# Reading a GNAT acetyltransferase interface through minibinder mutations

Target, a GNAT family acetyltransferase from Eubacteriales (possibly one domain of it): MENNFNVEYVRVSRKNPELCAEFLNLGYEYMKEVASDWSTEMHNKFLNSILNHQTEDERWLIGLKINDSMVGFSHFKIDRSERIGWGYIMEFYIMPDFRRKGLGRKLYSLIREEFATYEIKDIWLTANKVNGEPFWFSLGFLDSGETEHEMKILTISI

Starting minibinder, 69 residues: SEMQLRFAVQMARVNERLREAVAAGAPPEEIREIIDVVEDEFSFREDVLPEADREYTRRLLSEAKAGLQ

Folding the sequences together gives this model.
Amino acid sequence: MENNFNVEYVRVSRKNPELCAEFLNLGYEYMKEVASDWSTEMHNKFLNSILNHQTEDERWLIGLKINDSMVGFSHFKIDRSERIGWGYIMEFYIMPDFRRKGLGRKLYSLIREEFATYEIKDIWLTANKVNGEPFWFSLGFLDSGETEHEMKILTISI
Amino acid sequence: SEMQLRFAVQMARVNERLREAVAAGAPPEEIREIIDVVEDEFSFREDVLPEADREYTRRLLSEAKAGLQ
């Protein structure tokens, strides 16, 4: 019952350089999993673009910390472009050593609560077949039957 | 890359929304709102999009803004 001593969530933005550095370090490991064919330069550009687009509203970069170390993060927003008015989970990552301990579910619960405060009724994401679909299905996401460049679009009503 | 192509597909869909709104003669305030969405989505992924997609998006935005004059 004591697997998650001192679990914290932190909002990452350029206002906190230490959190940005932690995010970037973790983000490079994430990019190796989801964009392994990109150069290090492209990884750096994308991760910094995530940081540069953090505002106070409608877009979040949340870090999950265990005992003062960031071990996961999620980048999510209220969608204004593709599924207008939906929650969109763009990035979601837990370090491999911290998986299957309920931390992903906890991070998703925070995201779901955040969307609920904005009266969002639906969430969408794309999942890859290697490391995402079983997790999202366990949370109640459904296969929408649509894809985005061969990645399944999953949805849930909340 | 698959992620780069996915971003290009996403950008193309947002761009198509702008192109369609202009072609349908949508009200100027609606066109401006869509331009703002396209600009936000473009600025987010610009540095990792293929050059052709960047050039097309810039041209589309320029033309849509000119049409509001």

The site has a hydrophobic side, formed by the target's Val34, Trp38, Met42 and Phe46, and a polar side that includes Arg59, Lys77, Glu82 and Glu148. The binder's first helix runs from one side to the other, its second helix meets the target's Arg59 and Lys77, and the following loop lies near Phe46 and His53.

All structures and binding effects here are computed predictions, not laboratory measurements. Each mutant is built on and compared with the baseline, the best design so far, and its mutations are carried forward only where I say so.

## L5A + E41A

Binder Leu5 rests on target His149, while binder Glu41 forms a salt bridge with Lys77 and a hydrogen bond with Ser81. The mutant is expected to be a much weaker binder, with no reliable docking. Alanine is too short to reach these partners, so either loss could matter.

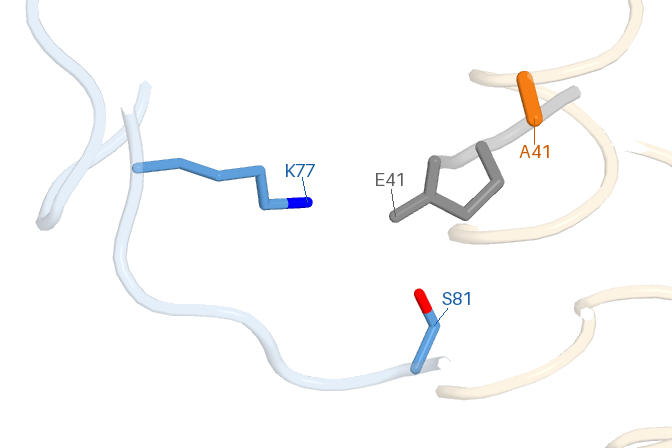
E41A beside target Lys77 and Ser81, with the old side chain gray, the new one orange and target residues blue. These views use one predicted model apiece and draw its polar contacts as dashes; some don't hold up in repeat predictions, and the text doesn't count them.

## E41Q + V48M

Binder Glu41 again pairs with target Lys77, and binder Val48 sits against Trp38, Met42 and Phe46. These mutations are predicted to weaken binding sharply, leaving the placement uncertain. Both replacements for Glu41 remove its charge, which suggests the salt bridge matters, though methionine may also crowd its patch.

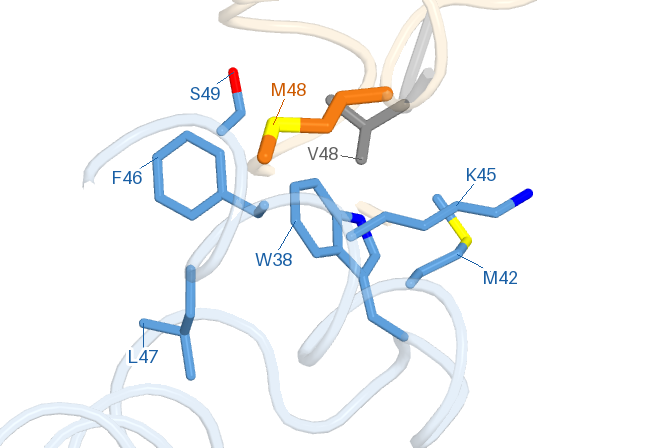
V48M overlaid on the baseline pose, near target Trp38, Met42 and Phe46.

## L5R + F44L

Binder Leu5 touches target His149, and binder Phe44 lies against Phe46, Ser49, Ile50, His53 and His75. The mutant performs about the same in silico, so the baseline stays. Arg5 and Leu44 keep the same packing partners, and leucine plausibly supplies enough hydrophobic surface to stand in for the ring.

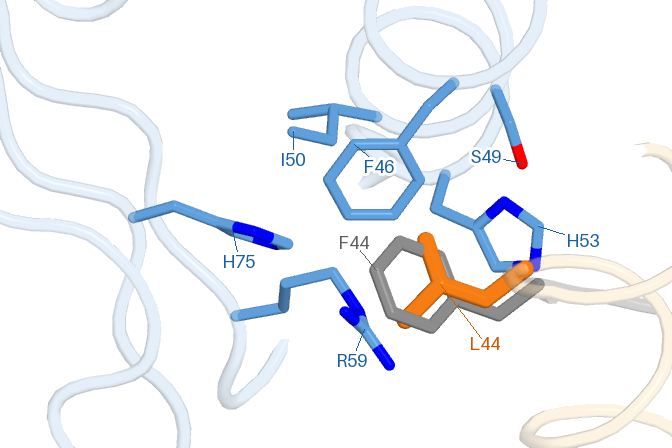
F44L among target Phe46, Ser49, Ile50, His53 and His75.

## V9S + D47S

Binder Val9 only grazes target Glu148, and binder Asp47 leans on Lys45. The pair is predicted to strengthen binding and joins the baseline. Ser9 hydrogen-bonds to target His149, as does the binder's Leu5 backbone, while Ser47 stays against Lys45. A small hydroxyl seems to suit this polar edge, though D47S may contribute too.

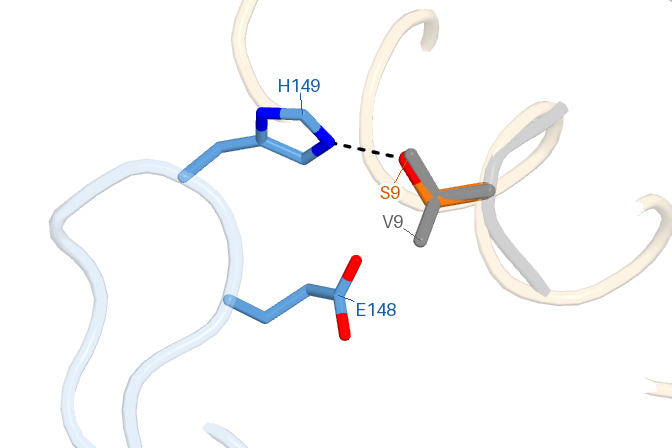
V9S beside target Glu148 and His149.

## Q4P + F44L

Binder Gln4 lies on target Trp38, and binder Phe44 occupies the Phe46 and His53 patch. This mutant underperforms in silico. Pro4 still touches Trp38, but Leu44 packs less widely and binder Met3 leaves the target's Met31 and Phe46. Since F44L was tolerated earlier, I suspect proline, which can distort a helix.

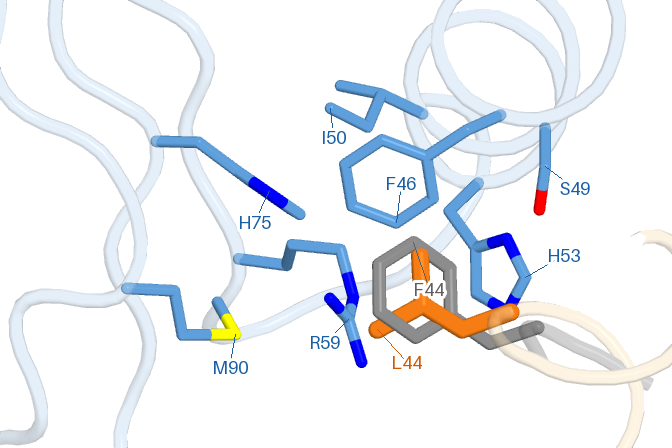
F44L near target Phe46, Ile50 and His53.

## M3L + S9H

Binder Met3 reaches target Met31, Val34, Trp38 and Phe46, and binder Ser9 bonds to His149. A weaker binder is expected. Of those partners Leu3 keeps only Trp38, and His9 loses the hydrogen bond. Leucine may lack the reach, and histidine may be too bulky for serine's place.

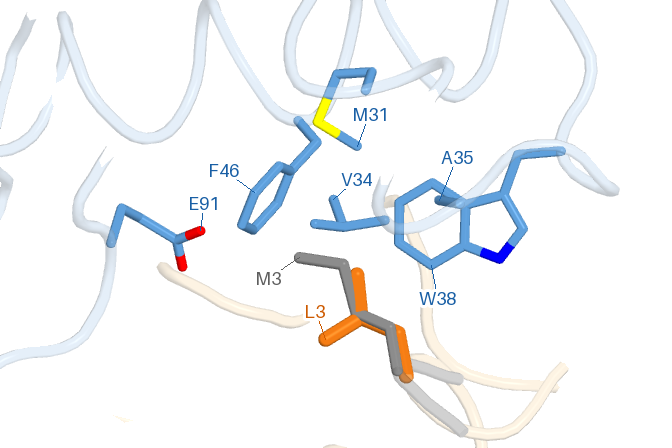
M3L near target Met31, Val34, Trp38 and Phe46.

## R17L + F44N

Binder Arg17 hydrogen-bonds to the backbone of target Arg80, while binder Phe44 covers Phe46 and Ile50. Binding is predicted to weaken greatly, and no dependable pose emerges. Leucine's side chain cannot donate that bond and asparagine is a poor hydrophobic filler, so both are suspects.

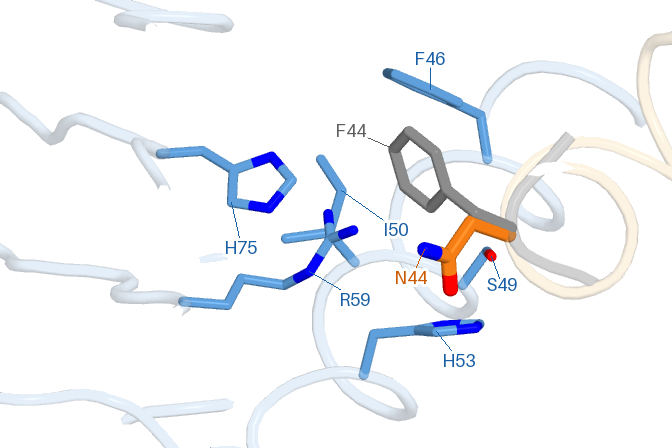
F44N overlaid on the baseline pose, near target Phe46, Ile50 and His53.

## L5H + R13H

Binder Leu5 contacts target His149, and binder Arg13 forms salt bridges with Glu82 and Glu148. In silico, the mutant underperforms. His5 hydrogen-bonds to His149, but Ser9 no longer does, and His13 merely packs on Glu82. Short, mostly neutral histidine probably cannot replace arginine between the target's acids.

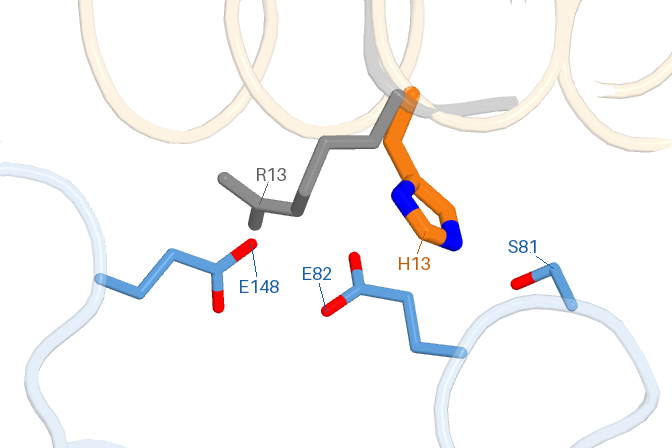
R13H beside target Ser81, Glu82 and Glu148.

## E2G + M3R

Binder Glu2 touches target Met151 and lies near the like-charged Glu150. Binder Met3 fills the hydrophobic patch around Val34 and Trp38. The result is expected to be a stronger binder, and it becomes the baseline.

Arg3 still packs on target Val34 and Trp38 and adds a salt bridge to Glu91, while Gly2 removes a likely repulsion. Either could explain the gain. Elsewhere, binder Asp40 pairs with target Lys77, and Phe44 shifts toward Arg59 and Met90.

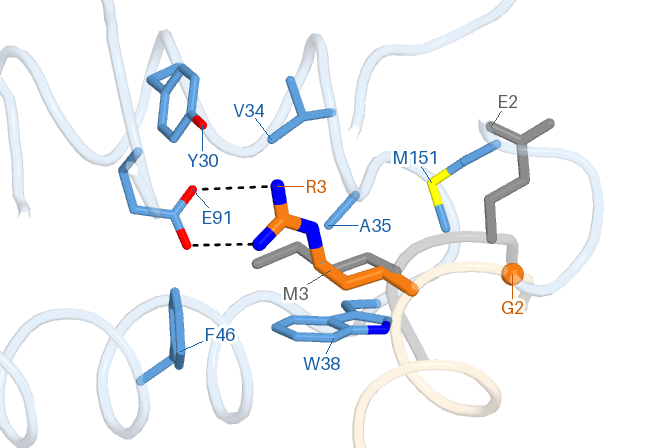
M3R and E2G with target Val34, Trp38, Glu91 and Met151.

## L5F + F44R

Binder Leu5 sits on target His149, and binder Phe44 now packs against Arg59 and Met90. The mutant underperforms badly in silico and has no convincing pose. An arginine at 44 may be repelled by target Arg59, although the larger ring at 5 could also interfere.

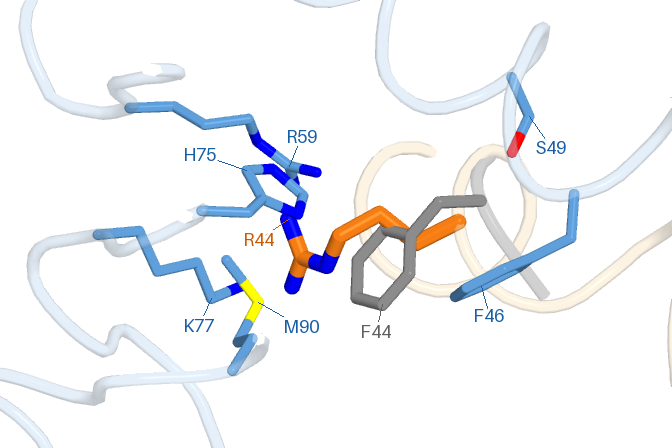
F44R overlaid on the baseline pose, near target Arg59, Lys77 and Met90.

## E16R + V48H

Binder Glu16 has no lasting target contact, and binder Val48 touches Trp38 and Met42. Predicted binding is essentially unchanged, so neither mutation is kept. Arg16 also stays clear of the target. His48 adds packing on Lys45 and Phe46 and a hydrogen bond to the Met42 backbone, but binder Asp40 loses Lys77, perhaps cancelling the benefit.

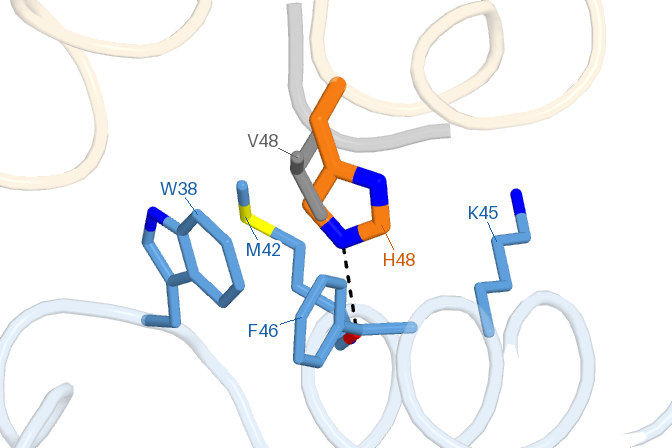
V48H against target Trp38, Met42, Lys45 and Phe46.

## G2D + F44R

Binder Gly2 brushes target His149 and Met151, while binder Phe44 rests on Arg59 and Met90. This is expected to be a far weaker binder, with no trustworthy placement. A second collapse with F44R points toward that arginine, but Asp2 also restores a negative charge near target Glu150.

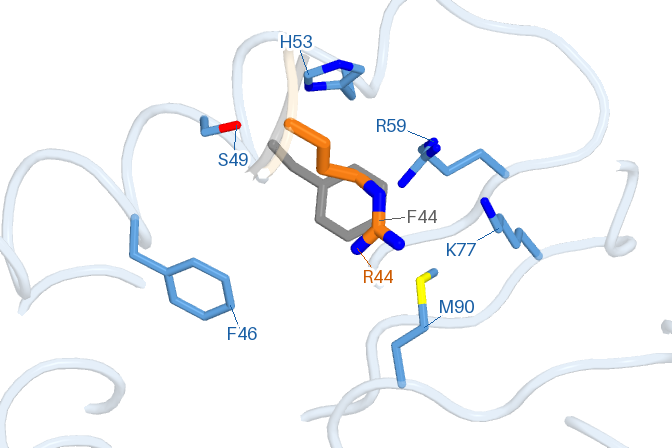
F44R near target Arg59, Lys77 and Met90.

## S9Q + Q10D

Binder Ser9 hydrogen-bonds to target His149, and binder Gln10 packs on Glu82. The mutations are predicted to weaken binding severely, and the docking becomes uncertain. Aspartate brings negative charge toward the target's Glu82 and Glu148, while glutamine, like histidine, may be too large at 9.

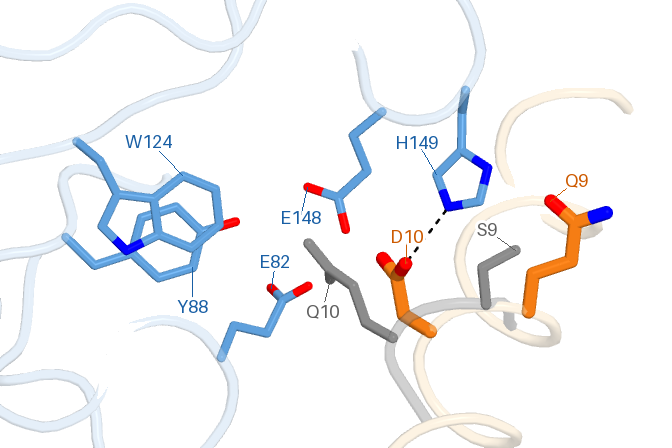
Q10D and S9Q near target Glu82, Tyr88, Glu148 and His149.

## R3Y + F44S

Binder Arg3 pairs with target Glu91, and binder Phe44 contacts Arg59 and Met90. The combination underperforms in silico. Tyr3 packs broadly across the Trp38 patch but offers Glu91 only a hydrogen bond. Ser44 gives up the packing, making a backbone bond to target Ser49. Lost charge and lost bulk are both plausible costs.

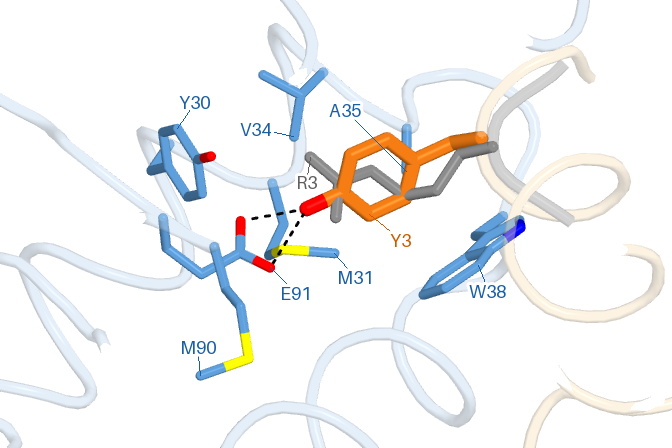
R3Y near target Val34, Ala35, Trp38 and Glu91.

## R3Q + R17M

Binder Arg3 reaches target Glu91, and binder Arg17 bonds to the Arg80 backbone. A much weaker binder is expected, with no well-defined pose. Glutamine cannot form the salt bridge and methionine cannot donate the hydrogen bond, so the blame cannot be divided.

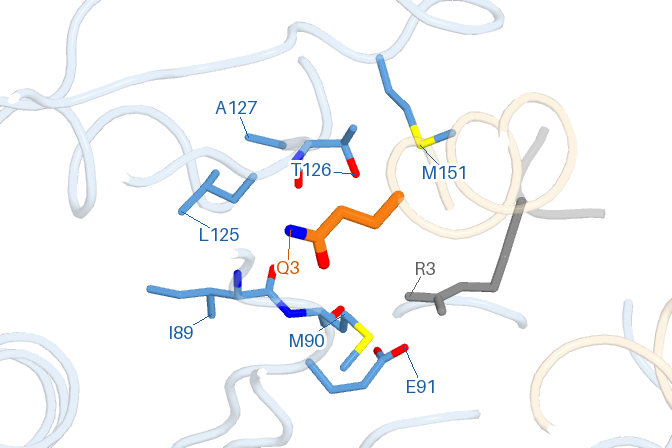
R3Q overlaid on the baseline pose, near target Met90, Glu91 and Thr126.

## R3M + Q10F

Binder Arg3 contacts target Val34, Trp38 and Glu91, while binder Gln10 lies on Glu82. Binding is predicted to weaken substantially. Met3 packs on Trp38 and Phe46 without the salt bridge, Phe10 stays on Glu82, and binder Ser1 loses its bond to target Asp37. Earlier baselines carried Met3, so a bulky ring in polar surroundings may account for much of the drop.

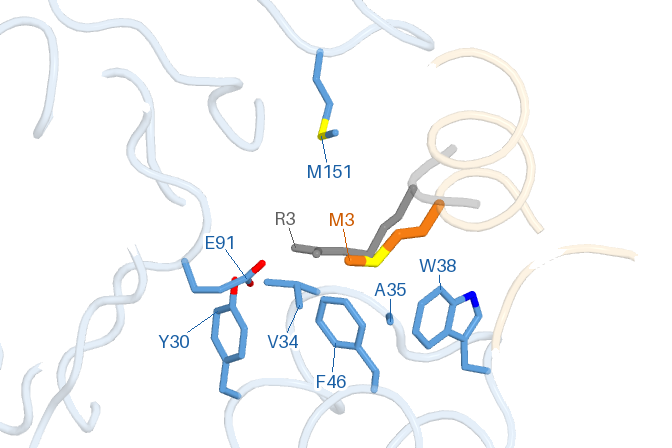
R3M near target Val34, Trp38, Phe46 and Glu91.

## L5E + R54Q

Binder Leu5 packs on target His149 and bonds to it through the backbone. Binder Arg54, in the third helix, has no consistent target contact. The mutant outperforms in silico, and both mutations are carried forward. Glu5 keeps leucine's contacts and Gln54 remains off the interface, so the local contacts do not explain the gain. A new salt bridge between binder Asp36 and target Arg80 may help.

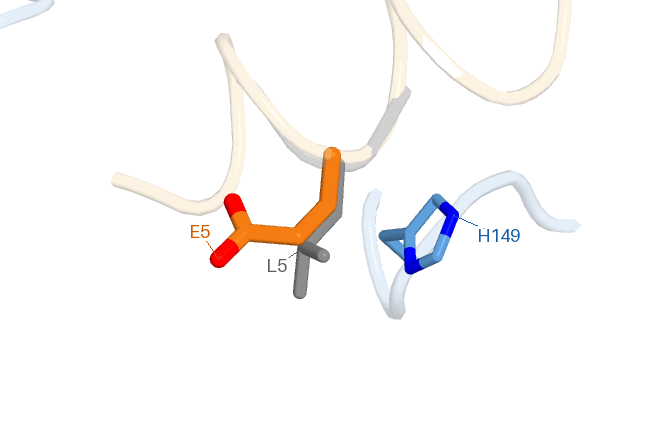
L5E beside target His149.

## S1I + R45M

Binder Ser1 hydrogen-bonds to target Asp37 through both backbone and side chain, while binder Arg45 only skims Tyr88. The pair is predicted to weaken binding. Ile1 loses those bonds, Met45 makes no stable contact, and binder Asp40 separates from target Lys77. Losing the polar anchor at the N-terminus is a likely contributor.

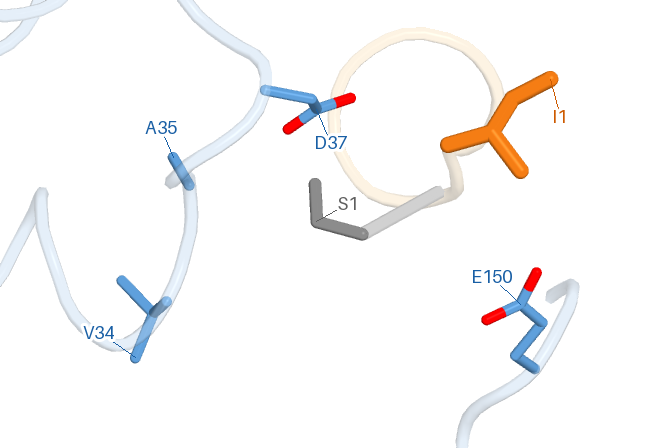
S1I near target Asp37 and Glu150.

## R6A + F7Y

Binder Arg6 lies along target Thr126, Glu148 and Met151, and binder Phe7 packs on Trp38 and Phe46. This mutant is expected to be a weaker binder. Tyr7 keeps the packing and adds a hydrogen bond to Glu91, but Ala6 retains only Glu148, and binder Gln10 loses its bond to Tyr88. Removing the long arginine probably costs more than the hydroxyl returns.

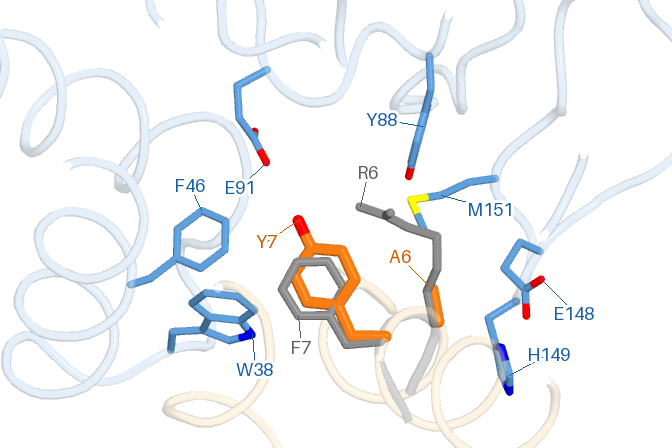
R6A and F7Y near target Trp38, Phe46, Glu91, Glu148 and Met151.

## What this target wants from a binder

The best design carries E2G + M3R + L5E + V9S + D47S + R54Q. It has a confidently modelled interface and is expected to be a much stronger binder than the start.

Final sequence: SGRQERFASQMARVNERLREAVAAGAPPEEIREIIDVVEDEFSFRESVLPEADQEYTRRLLSEAKAGLQ

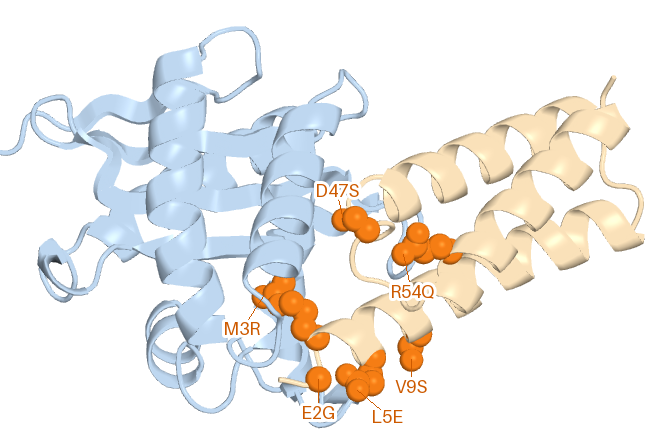
The final complex, with the target pale blue, the binder pale orange and side chains that differ from the start as orange spheres.

Every mutant changes two positions, so these preferences are inferences. On the binder's first helix, the predictions favor long, positive side chains: Arg3 passing target Trp38 to reach Glu91, Arg6 along Thr126 and Met151, Arg13 between Glu82 and Glu148, and Arg17 at the Arg80 backbone. They also favor small hydrogen-bonding residues, with binder Ser1 at target Asp37 and Ser9 at His149, and a neutral, polar Gln10 at Tyr88.

On the second helix, the favored charge is negative, with binder Asp36, Asp40 and Glu41 facing target Arg80, Arg59 and Lys77. Binder Phe7 and Val48 cover the target's Trp38 and Phe46, and position 44 appears to need hydrophobic bulk. Position 5 seems more permissive, with glutamate in the best design.

The predictions argue against polar or positive residues at binder position 44, neutralizing Glu41, replacing the first helix's interface arginines, proline at 4, larger side chains at 9, and an acid or aromatic ring at 10.